User: The target is a putative gamma-glutamylcyclotransferase from a Deltaproteobacteria bacterium, possibly just one domain of it: MTGALFVYGTLMSEAVMRSLTGRGFPRRRATLLGYGCGVSDAGYPFITPRTGGHVEGLLVEGLDAESLRRLDRYEDEGRLYLRRSVEVLADGGRIACDTYVGNLAVLRPVATAG

The starting design is an 81-residue minibinder: GRERRRYFEAVRRLKRALKREAPELAPDDRRLARFAIARLDHIERSGSDSEESRKAARKYFKIFAVLVRERERERERERRQ

A model of the two together, with the target as the first chain:
């Protein structure tokens, strides 16, 4: 399993990533198809499956197991967000990776119409 | 009541601090500051004082601390030139 992660929020910051994991990782622009982005009433950005949607972000590669554990803790994985396998478009190719999707049992979206 | 008011006052205070610091940050860090400001603004506008919104606010406070520390490191490097 590759240690690759698509990030779309605060983890897009090298400073935040380094603060959480103690190191930097290669990263490149990527697009996740079939998902849409929202914000919960608590202010958490999240993504969920959405036909015809897309999310712009970064593909972060070379993540070791310890770094992934720290990121899971930061994202409250298993409660607030769920780490799921996805495929992103990067540099004209399709790359398998993980991402943090919103857990709709906890994250209540705010209406975006209007 | 009073605890809710203090919470939103803290959110506003953090948002103002981020706005004050943002011009002095490197481009990527300015983007993060603007992101955090938008999320805090959303919390304020939604009126949410739930446990989840308080956790989010604490996360953005930690981000602010990271950004300030990075600025301090830049200033220290400049003094050593």
């Amino acid at each position: 399993m590759t240690g690759a992660l698509f990030v779309y929020g605060t983890l897009m910051s090298e400073a935040v990533m380094r603060s959480l994991t103690g190191r930097g990782f290669p990263r490149r622009r990527a697009t996740l198809l079939g998902y849409g982005c929202g914000v919960s009433d608590a202010g958490y950005p999240f993504i969920t499956p959405r036909t015809g949607g897309h999310v712009e972000g970064l593909l972060v590669e070379g993540l070791d197991a310890e770094s992934l554990r720290r990121l899971d803790r930061y994202e409250d994985e298993g409660r607030l967000y769920l780490r799921r396998s996805v495929e992103v478009l990067a540099d004209g190719g399709r790359i398998a990776c993980d991402t943090y999707v919103g857990n709709l049992a906890v994250l209540r979206p705010v209406a975006t119409a209007g | 009541g009073r605890e809710r008011r203090r919470y939103f006052e803290a959110v506003r205070r953090l948002k103002r601090a981020l706005k004050r610091e943002a011009p002095e940050l490197a481009p990527d860090d300015r983007r993060l500051a603007r992101f955090a400001i938008a999320r805090l603004d959303h919390i304020e506008r939604s009126g949410s004082d739930s446990e989840e919104s308080r956790k989010a606010a604490r996360k953005y406070f930690k981000i602010f601390a990271v950004l300030v520390r990075e600025r301090e490191r830049e200033r220290e490097r400049e003094r050593r030139q």

Where do they meet?

Expert: The binder's second and third helices lie across a site that includes the target's helical Thr10, Ala15, Tyr74 and Glu75, its stretch from Val39 to Pro45, and Arg79 in a loop. All structures and outcomes here are computed estimates, not measurements. Each design is compared with the incumbent, the best one so far.

User: Binder Lys62, in helix 3, has no stable contact with the target. Rate p.Lys62Tyr for its effect on binding.

Expert: Beneficial, by prediction, and it becomes the incumbent. Tyr62 hydrogen-bonds to the target's Ser19 and rests against Leu20 and Tyr74. A ring tipped with a hydroxyl probably suits this patch of nonpolar surface with a polar edge.

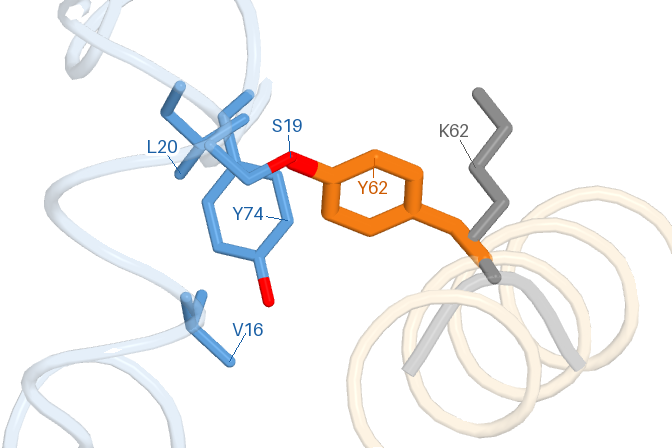
Binder p.Lys62Tyr, with the old side chain gray, the new one orange, and target Val16, Ser19, Leu20 and Tyr74 blue. In every panel, a dashed line is a polar contact in that particular model; some don't hold up in repeat predictions, and the text doesn't count them.

User: Binder Tyr62 now touches target Ser19, Leu20 and Tyr74. Could p.Tyr62Val weaken the interaction?

Expert: Yes, it is predicted to weaken it, so Tyr62 stays. Valine makes no lasting contact, presumably being too short to reach the patch.

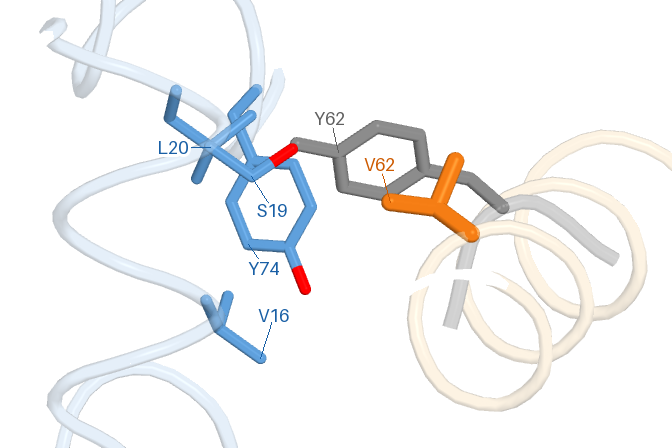
Binder p.Tyr62Val beside target Val16, Ser19, Leu20 and Tyr74.

User: Binder Lys55, in helix 3, forms a salt bridge with target Asp76 but lies near the like-charged Arg79. Would p.Lys55Glu bind better or worse than the incumbent?

Expert: Neither; predicted binding is about the same, and Lys55 is kept. Glutamate pairs with Arg79 but sits near Asp76. Either charge meets both attraction and repulsion here, which may explain the tie.

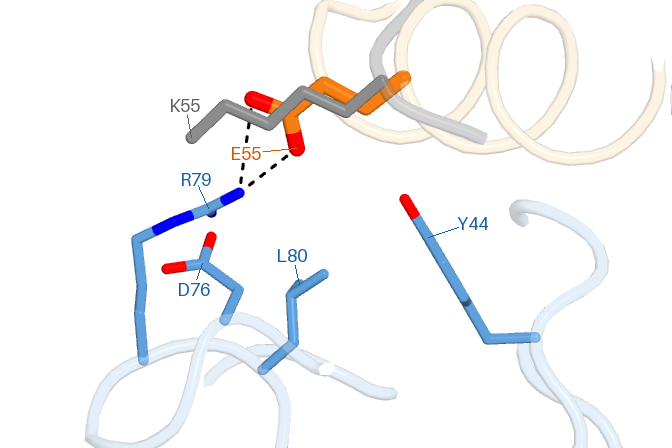
Binder p.Lys55Glu beside target Tyr44, Asp76, Arg79 and Leu80.

User: Binder Phe35, in helix 2, lies against target Thr10 and Pro45. I'm deciding whether to order p.Phe35Ala. Does it bind better or worse?

Expert: Worse; predicted binding drops, and Phe35 remains. Alanine loses that packing, and binder Tyr60 also loses its hydrogen bond to target Gly43. The ring may both fill space and steady the nearby interface.

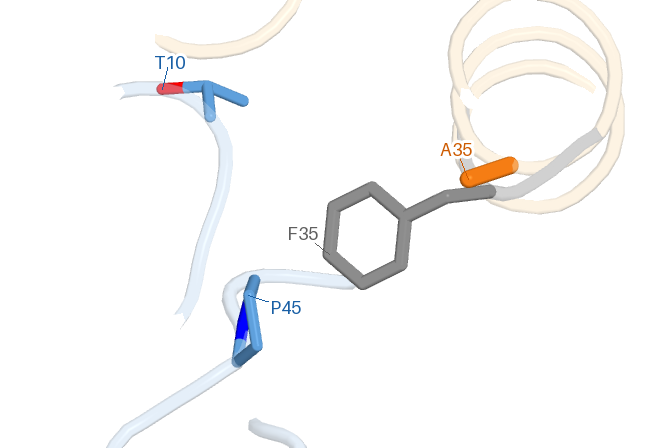
Binder p.Phe35Ala beside target Thr10 and Pro45.

User: Would p.Tyr62Gln, replacing the binder ring that meets target Ser19, Leu20 and Tyr74, strengthen the grip?

Expert: No, the modelled grip weakens, and the incumbent stands. Glutamine can form hydrogen bonds but finds no consistent partner here, perhaps because it has no ring to hold it against the surface.

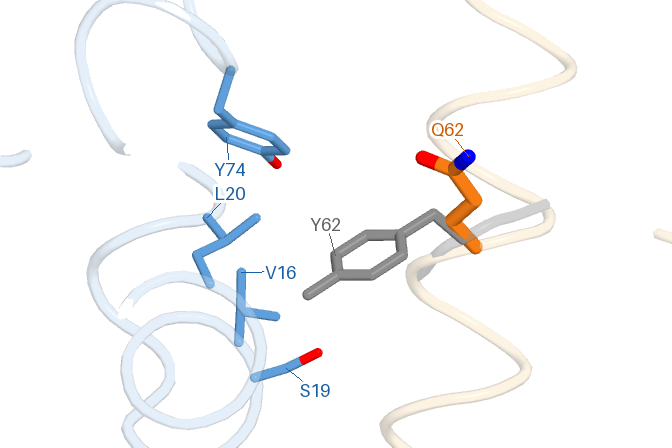
Binder p.Tyr62Gln beside target Val16, Ser19, Leu20 and Tyr74.

User: Rate p.Tyr62Arg, at the same binder position facing target Ser19, Leu20 and Tyr74.

Expert: Harmful, according to the prediction, so it is dropped. Arginine is long but, like the original lysine, never settles on the target. A flexible, charged side chain seems ill suited to this uncharged patch.

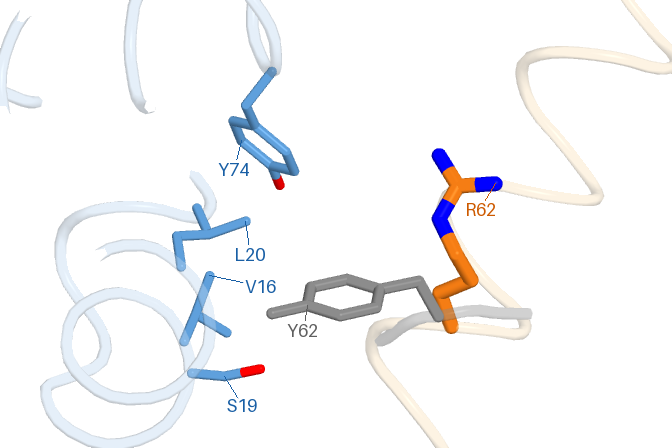
Binder p.Tyr62Arg beside target Val16, Ser19, Leu20 and Tyr74.

User: Binder Tyr60, in helix 3, hydrogen-bonds to the backbone of target Gly43. Could p.Tyr60Asp weaken the interaction?

Expert: Yes, predicted binding falls sharply, and Tyr60 stays. No reliable bound arrangement emerges, so there are no new contacts to read. Aspartate plausibly cannot span the same distance, and it puts a charge where a ring sat.

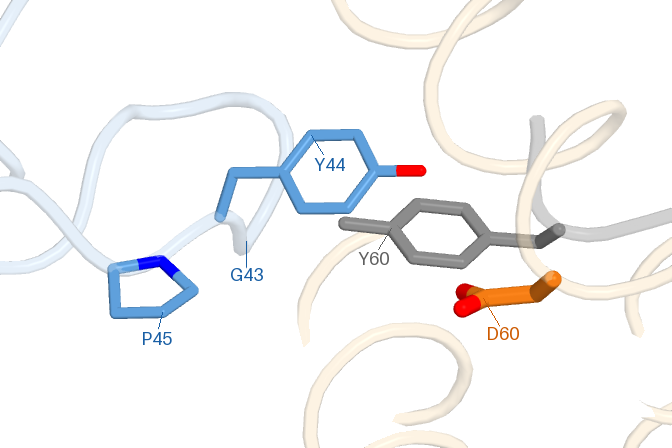
Binder p.Tyr60Asp beside target Gly43, Tyr44 and Pro45.

User: Would p.Tyr62Asn bind better or worse than the incumbent, whose tyrosine engages target Ser19, Leu20 and Tyr74?

Expert: Worse in the model, so the incumbent holds. Asn62 has no firm contact, and a new hydrogen bond from binder Asp29 to target Ser13 does not make up the difference. A short amide probably lacks both reach and packing surface.

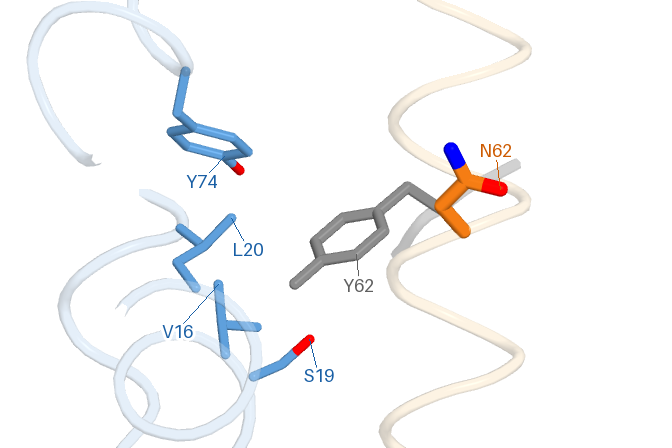
Binder p.Tyr62Asn beside target Val16, Ser19, Leu20 and Tyr74.

User: In helix 3, binder Glu52 has a backbone hydrogen bond with target Tyr44, pairs with Arg79 and touches Val106. Binder Lys59 lies along target Tyr74 and pairs with Glu75. Is p.Glu52Asp/p.Lys59Ala a better or worse binder to order?

Expert: Neither; it is predicted to be about the same and is not adopted. Asp52 keeps the Tyr44 and Arg79 interactions but leaves Val106, while Ala59 loses the lysine's contacts. Binder Lys55 and Val66 gain packing with target Leu80 and Ser19, respectively. These shifts may balance, but the two mutations' effects cannot be separated.

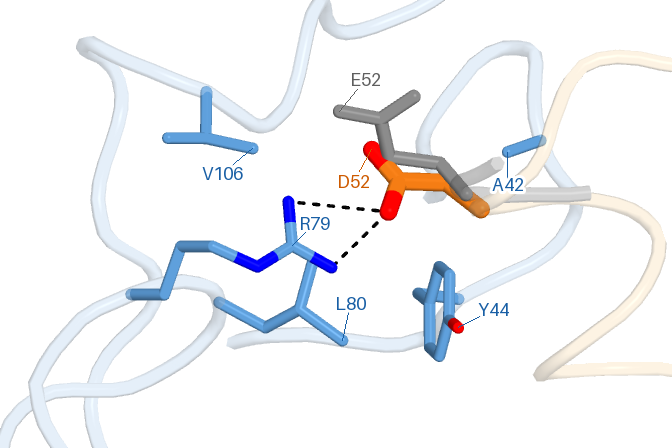
Binder p.Glu52Asp beside target Ala42, Tyr44, Arg79, Leu80 and Val106.

User: Would p.Lys59Ser, at the binder residue touching target Tyr74 and Glu75, strengthen the grip?

Expert: No, the predicted grip is much weaker, with no dependable docking, and Lys59 is retained. Lost contacts alone don't explain this, since the design with Ala59 also gives them up and holds level. Serine's lower helix propensity might matter, as might that design's accompanying Asp52.

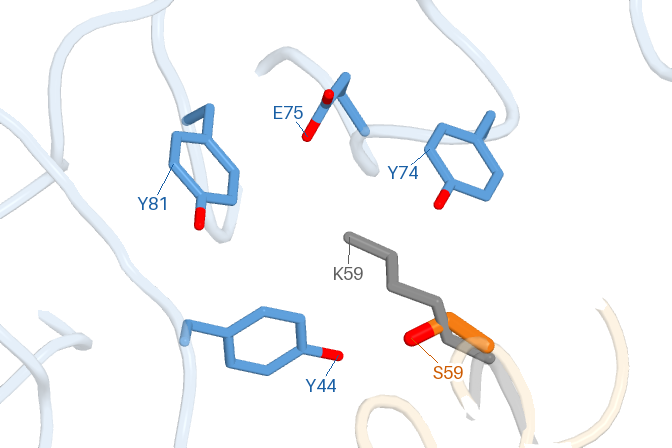
Binder p.Lys59Ser beside target Tyr44, Tyr74, Glu75 and Tyr81.

User: Binder Lys55 pairs with target Asp76 near Arg79, and binder Glu70, farther along helix 3, touches target Ala15. Rate p.Lys55Leu/p.Glu70Leu.

Expert: Very harmful, the prediction suggests, and neither mutation is kept. The complex cannot be modelled with confidence. Leucine may be a poor neighbor for the charges around position 55, but either mutation, or both, could be responsible.

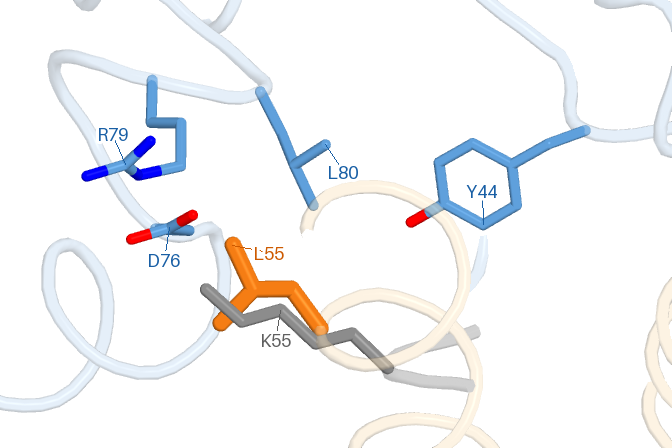
Binder p.Lys55Leu beside target Tyr44, Asp76, Arg79 and Leu80.

User: In the incumbent, binder His42 in helix 2 only grazes target Ser40, Asp41, Gly43 and Val110. Could p.His42Val weaken the interaction?

Expert: Unlikely; it is predicted to strengthen it greatly, and this design becomes the incumbent. Val42 nestles against target Val39 and Gly43. A compact nonpolar side chain probably fits this strand surface more closely than the larger, polar imidazole.

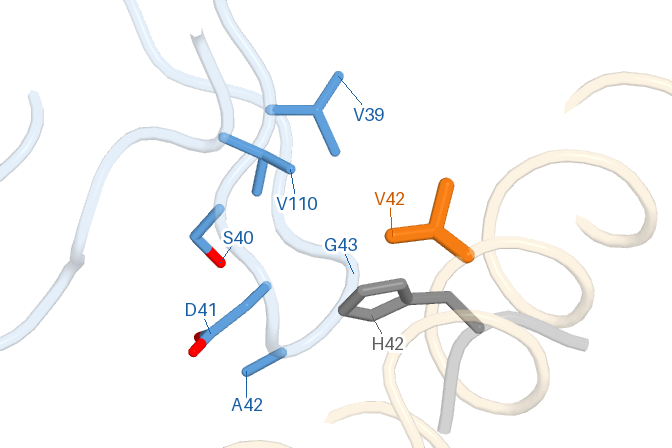
Binder p.His42Val beside target Val39, Ser40, Asp41, Ala42, Gly43 and Val110.

User: Binder Ile63, in helix 3, sits against target Thr10 and Val16. Would p.Ile63Phe bind better or worse than the incumbent?

Expert: Far worse by prediction, so Ile63 stays. Phe63 keeps Val16 but trades Thr10 for Ser13. Despite gains elsewhere, binder Phe35, Ile43 and Ser46 lose their packing with target Thr10, Ala42 and Asp41, respectively. The extra bulk may lever helix 2 out of place.

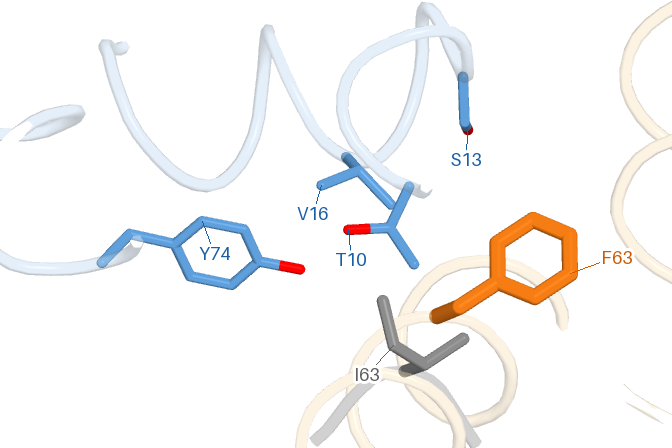
Binder p.Ile63Phe beside target Thr10, Ser13, Val16 and Tyr74.

User: Binder Tyr62 still meets target Ser19, Leu20 and Tyr74. If I order p.Tyr62Ile, should it bind better or worse?

Expert: Worse; computed binding drops steeply, and the tyrosine is kept. Ile62 fails to engage the target, and neighboring binder Ile63 loses target Val16. As with valine, being hydrophobic seems insufficient without tyrosine's reach, flat face and hydroxyl.

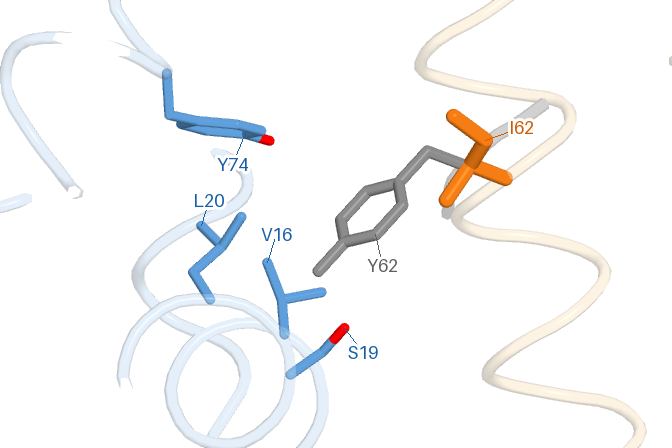
Binder p.Tyr62Ile beside target Val16, Ser19, Leu20 and Tyr74.

User: Binder Ala56, in helix 3, touches target Tyr44 and has a backbone hydrogen bond with it. Would p.Ala56Ile strengthen the grip?

Expert: No, it is expected to weaken it severely, and Ala56 remains. Ile56 still touches Tyr44, but the hydrogen bond disappears. Binder Arg39 and Val42 also come off target Val39, and binder Ser46 loses packing with target Asp41. The larger side chain probably acts as a wedge.

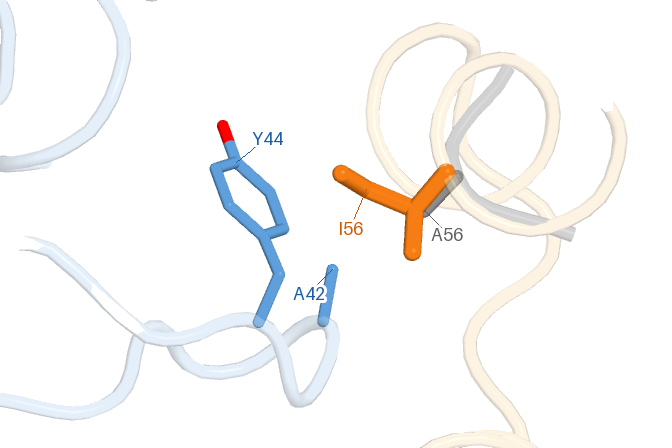
Binder p.Ala56Ile beside target Ala42 and Tyr44.

User: Binder Phe35 now covers target Gly9, Thr10 and Pro45. Rate p.Phe35Ser.

Expert: Harmful in the prediction, so the incumbent is unchanged. Serine, like alanine, makes no sustained contact, which suggests that this spot needs a large packing surface.

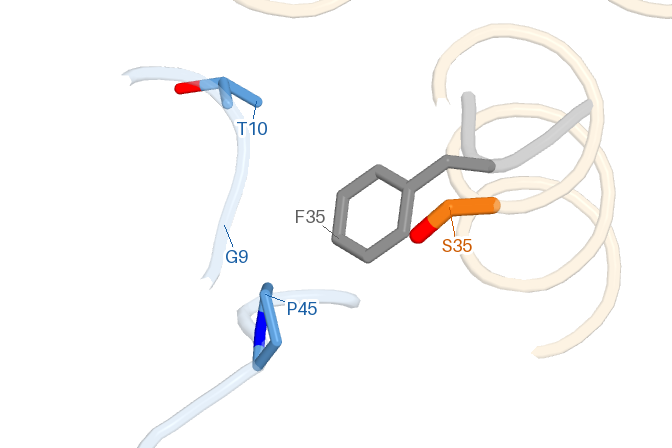
Binder p.Phe35Ser beside target Gly9, Thr10 and Pro45.

User: Binder Ser48, in the loop between helices 2 and 3, just brushes target Asp41 and Ala42. Binder Glu52 has its backbone hydrogen bond with target Tyr44 and touches Val106. Could p.Ser48Asn/p.Glu52Asp weaken the interaction?

Expert: Unlikely; modelled binding strengthens, making this the incumbent. Asn48 hydrogen-bonds to both the side chain and backbone of Asp41 and lies against Asp41 and Ala42. Asp52 keeps the Tyr44 bond and exchanges Val106 for a salt bridge with target Arg79, while binder Lys55 gains target Leu80. The added polar pairing probably helps, but neither mutation appears alone, so the credit belongs to the pair.

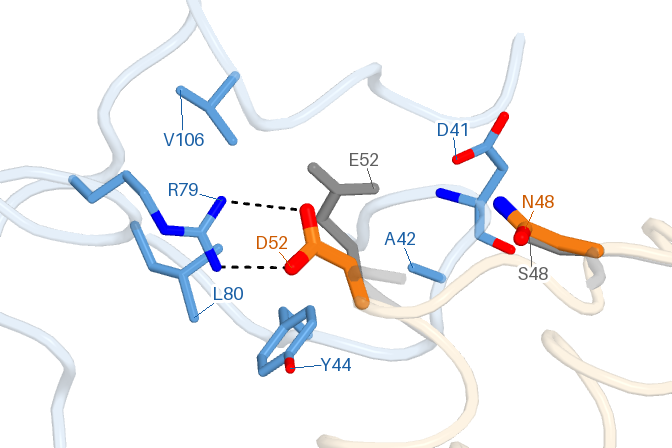
Binder p.Ser48Asn/p.Glu52Asp beside target Asp41, Ala42, Tyr44, Arg79, Leu80 and Val106.

User: Which design is best overall?

Expert: The one carrying p.His42Val/p.Ser48Asn/p.Glu52Asp/p.Lys62Tyr, which has a confidently modelled interface and is predicted to bind far better than the start: GRERRRYFEAVRRLKRALKREAPELAPDDRRLARFAIARLDVIERSGNDSEDSRKAARKYFYIFAVLVRERERERERERRQ

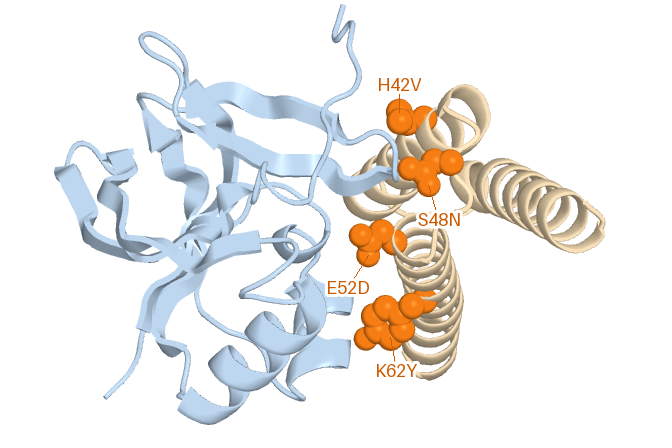
The whole final complex, with the target pale blue, the binder pale orange and side chains that differ from the start as orange spheres.

User: What does this target want from a binder?

Expert: The predictions favor aromatic rings at three binder positions: Phe35 over target Gly9, Thr10 and Pro45, Tyr60 reaching the target's Gly43 backbone, and Tyr62 across target Ser19, Leu20 and Tyr74. Closer quarters favor nonpolar side chains of modest size, with binder Val42 on target Val39, binder Ala56 on target Tyr44, and binder Ile63 on target Thr10 and Val16.

Among polar residues, they favor binder Asn48 and Asp52 together, facing target Asp41 and Arg79. Binder position 55 accepts either lysine or glutamate. Lysine is the cautious choice at 59, although alanine is tolerated alongside Asp52.

They argue against replacing those rings with small or flexible side chains, adding bulk at 56 or 63, placing serine at 59, and putting leucines at 55 and 70 together.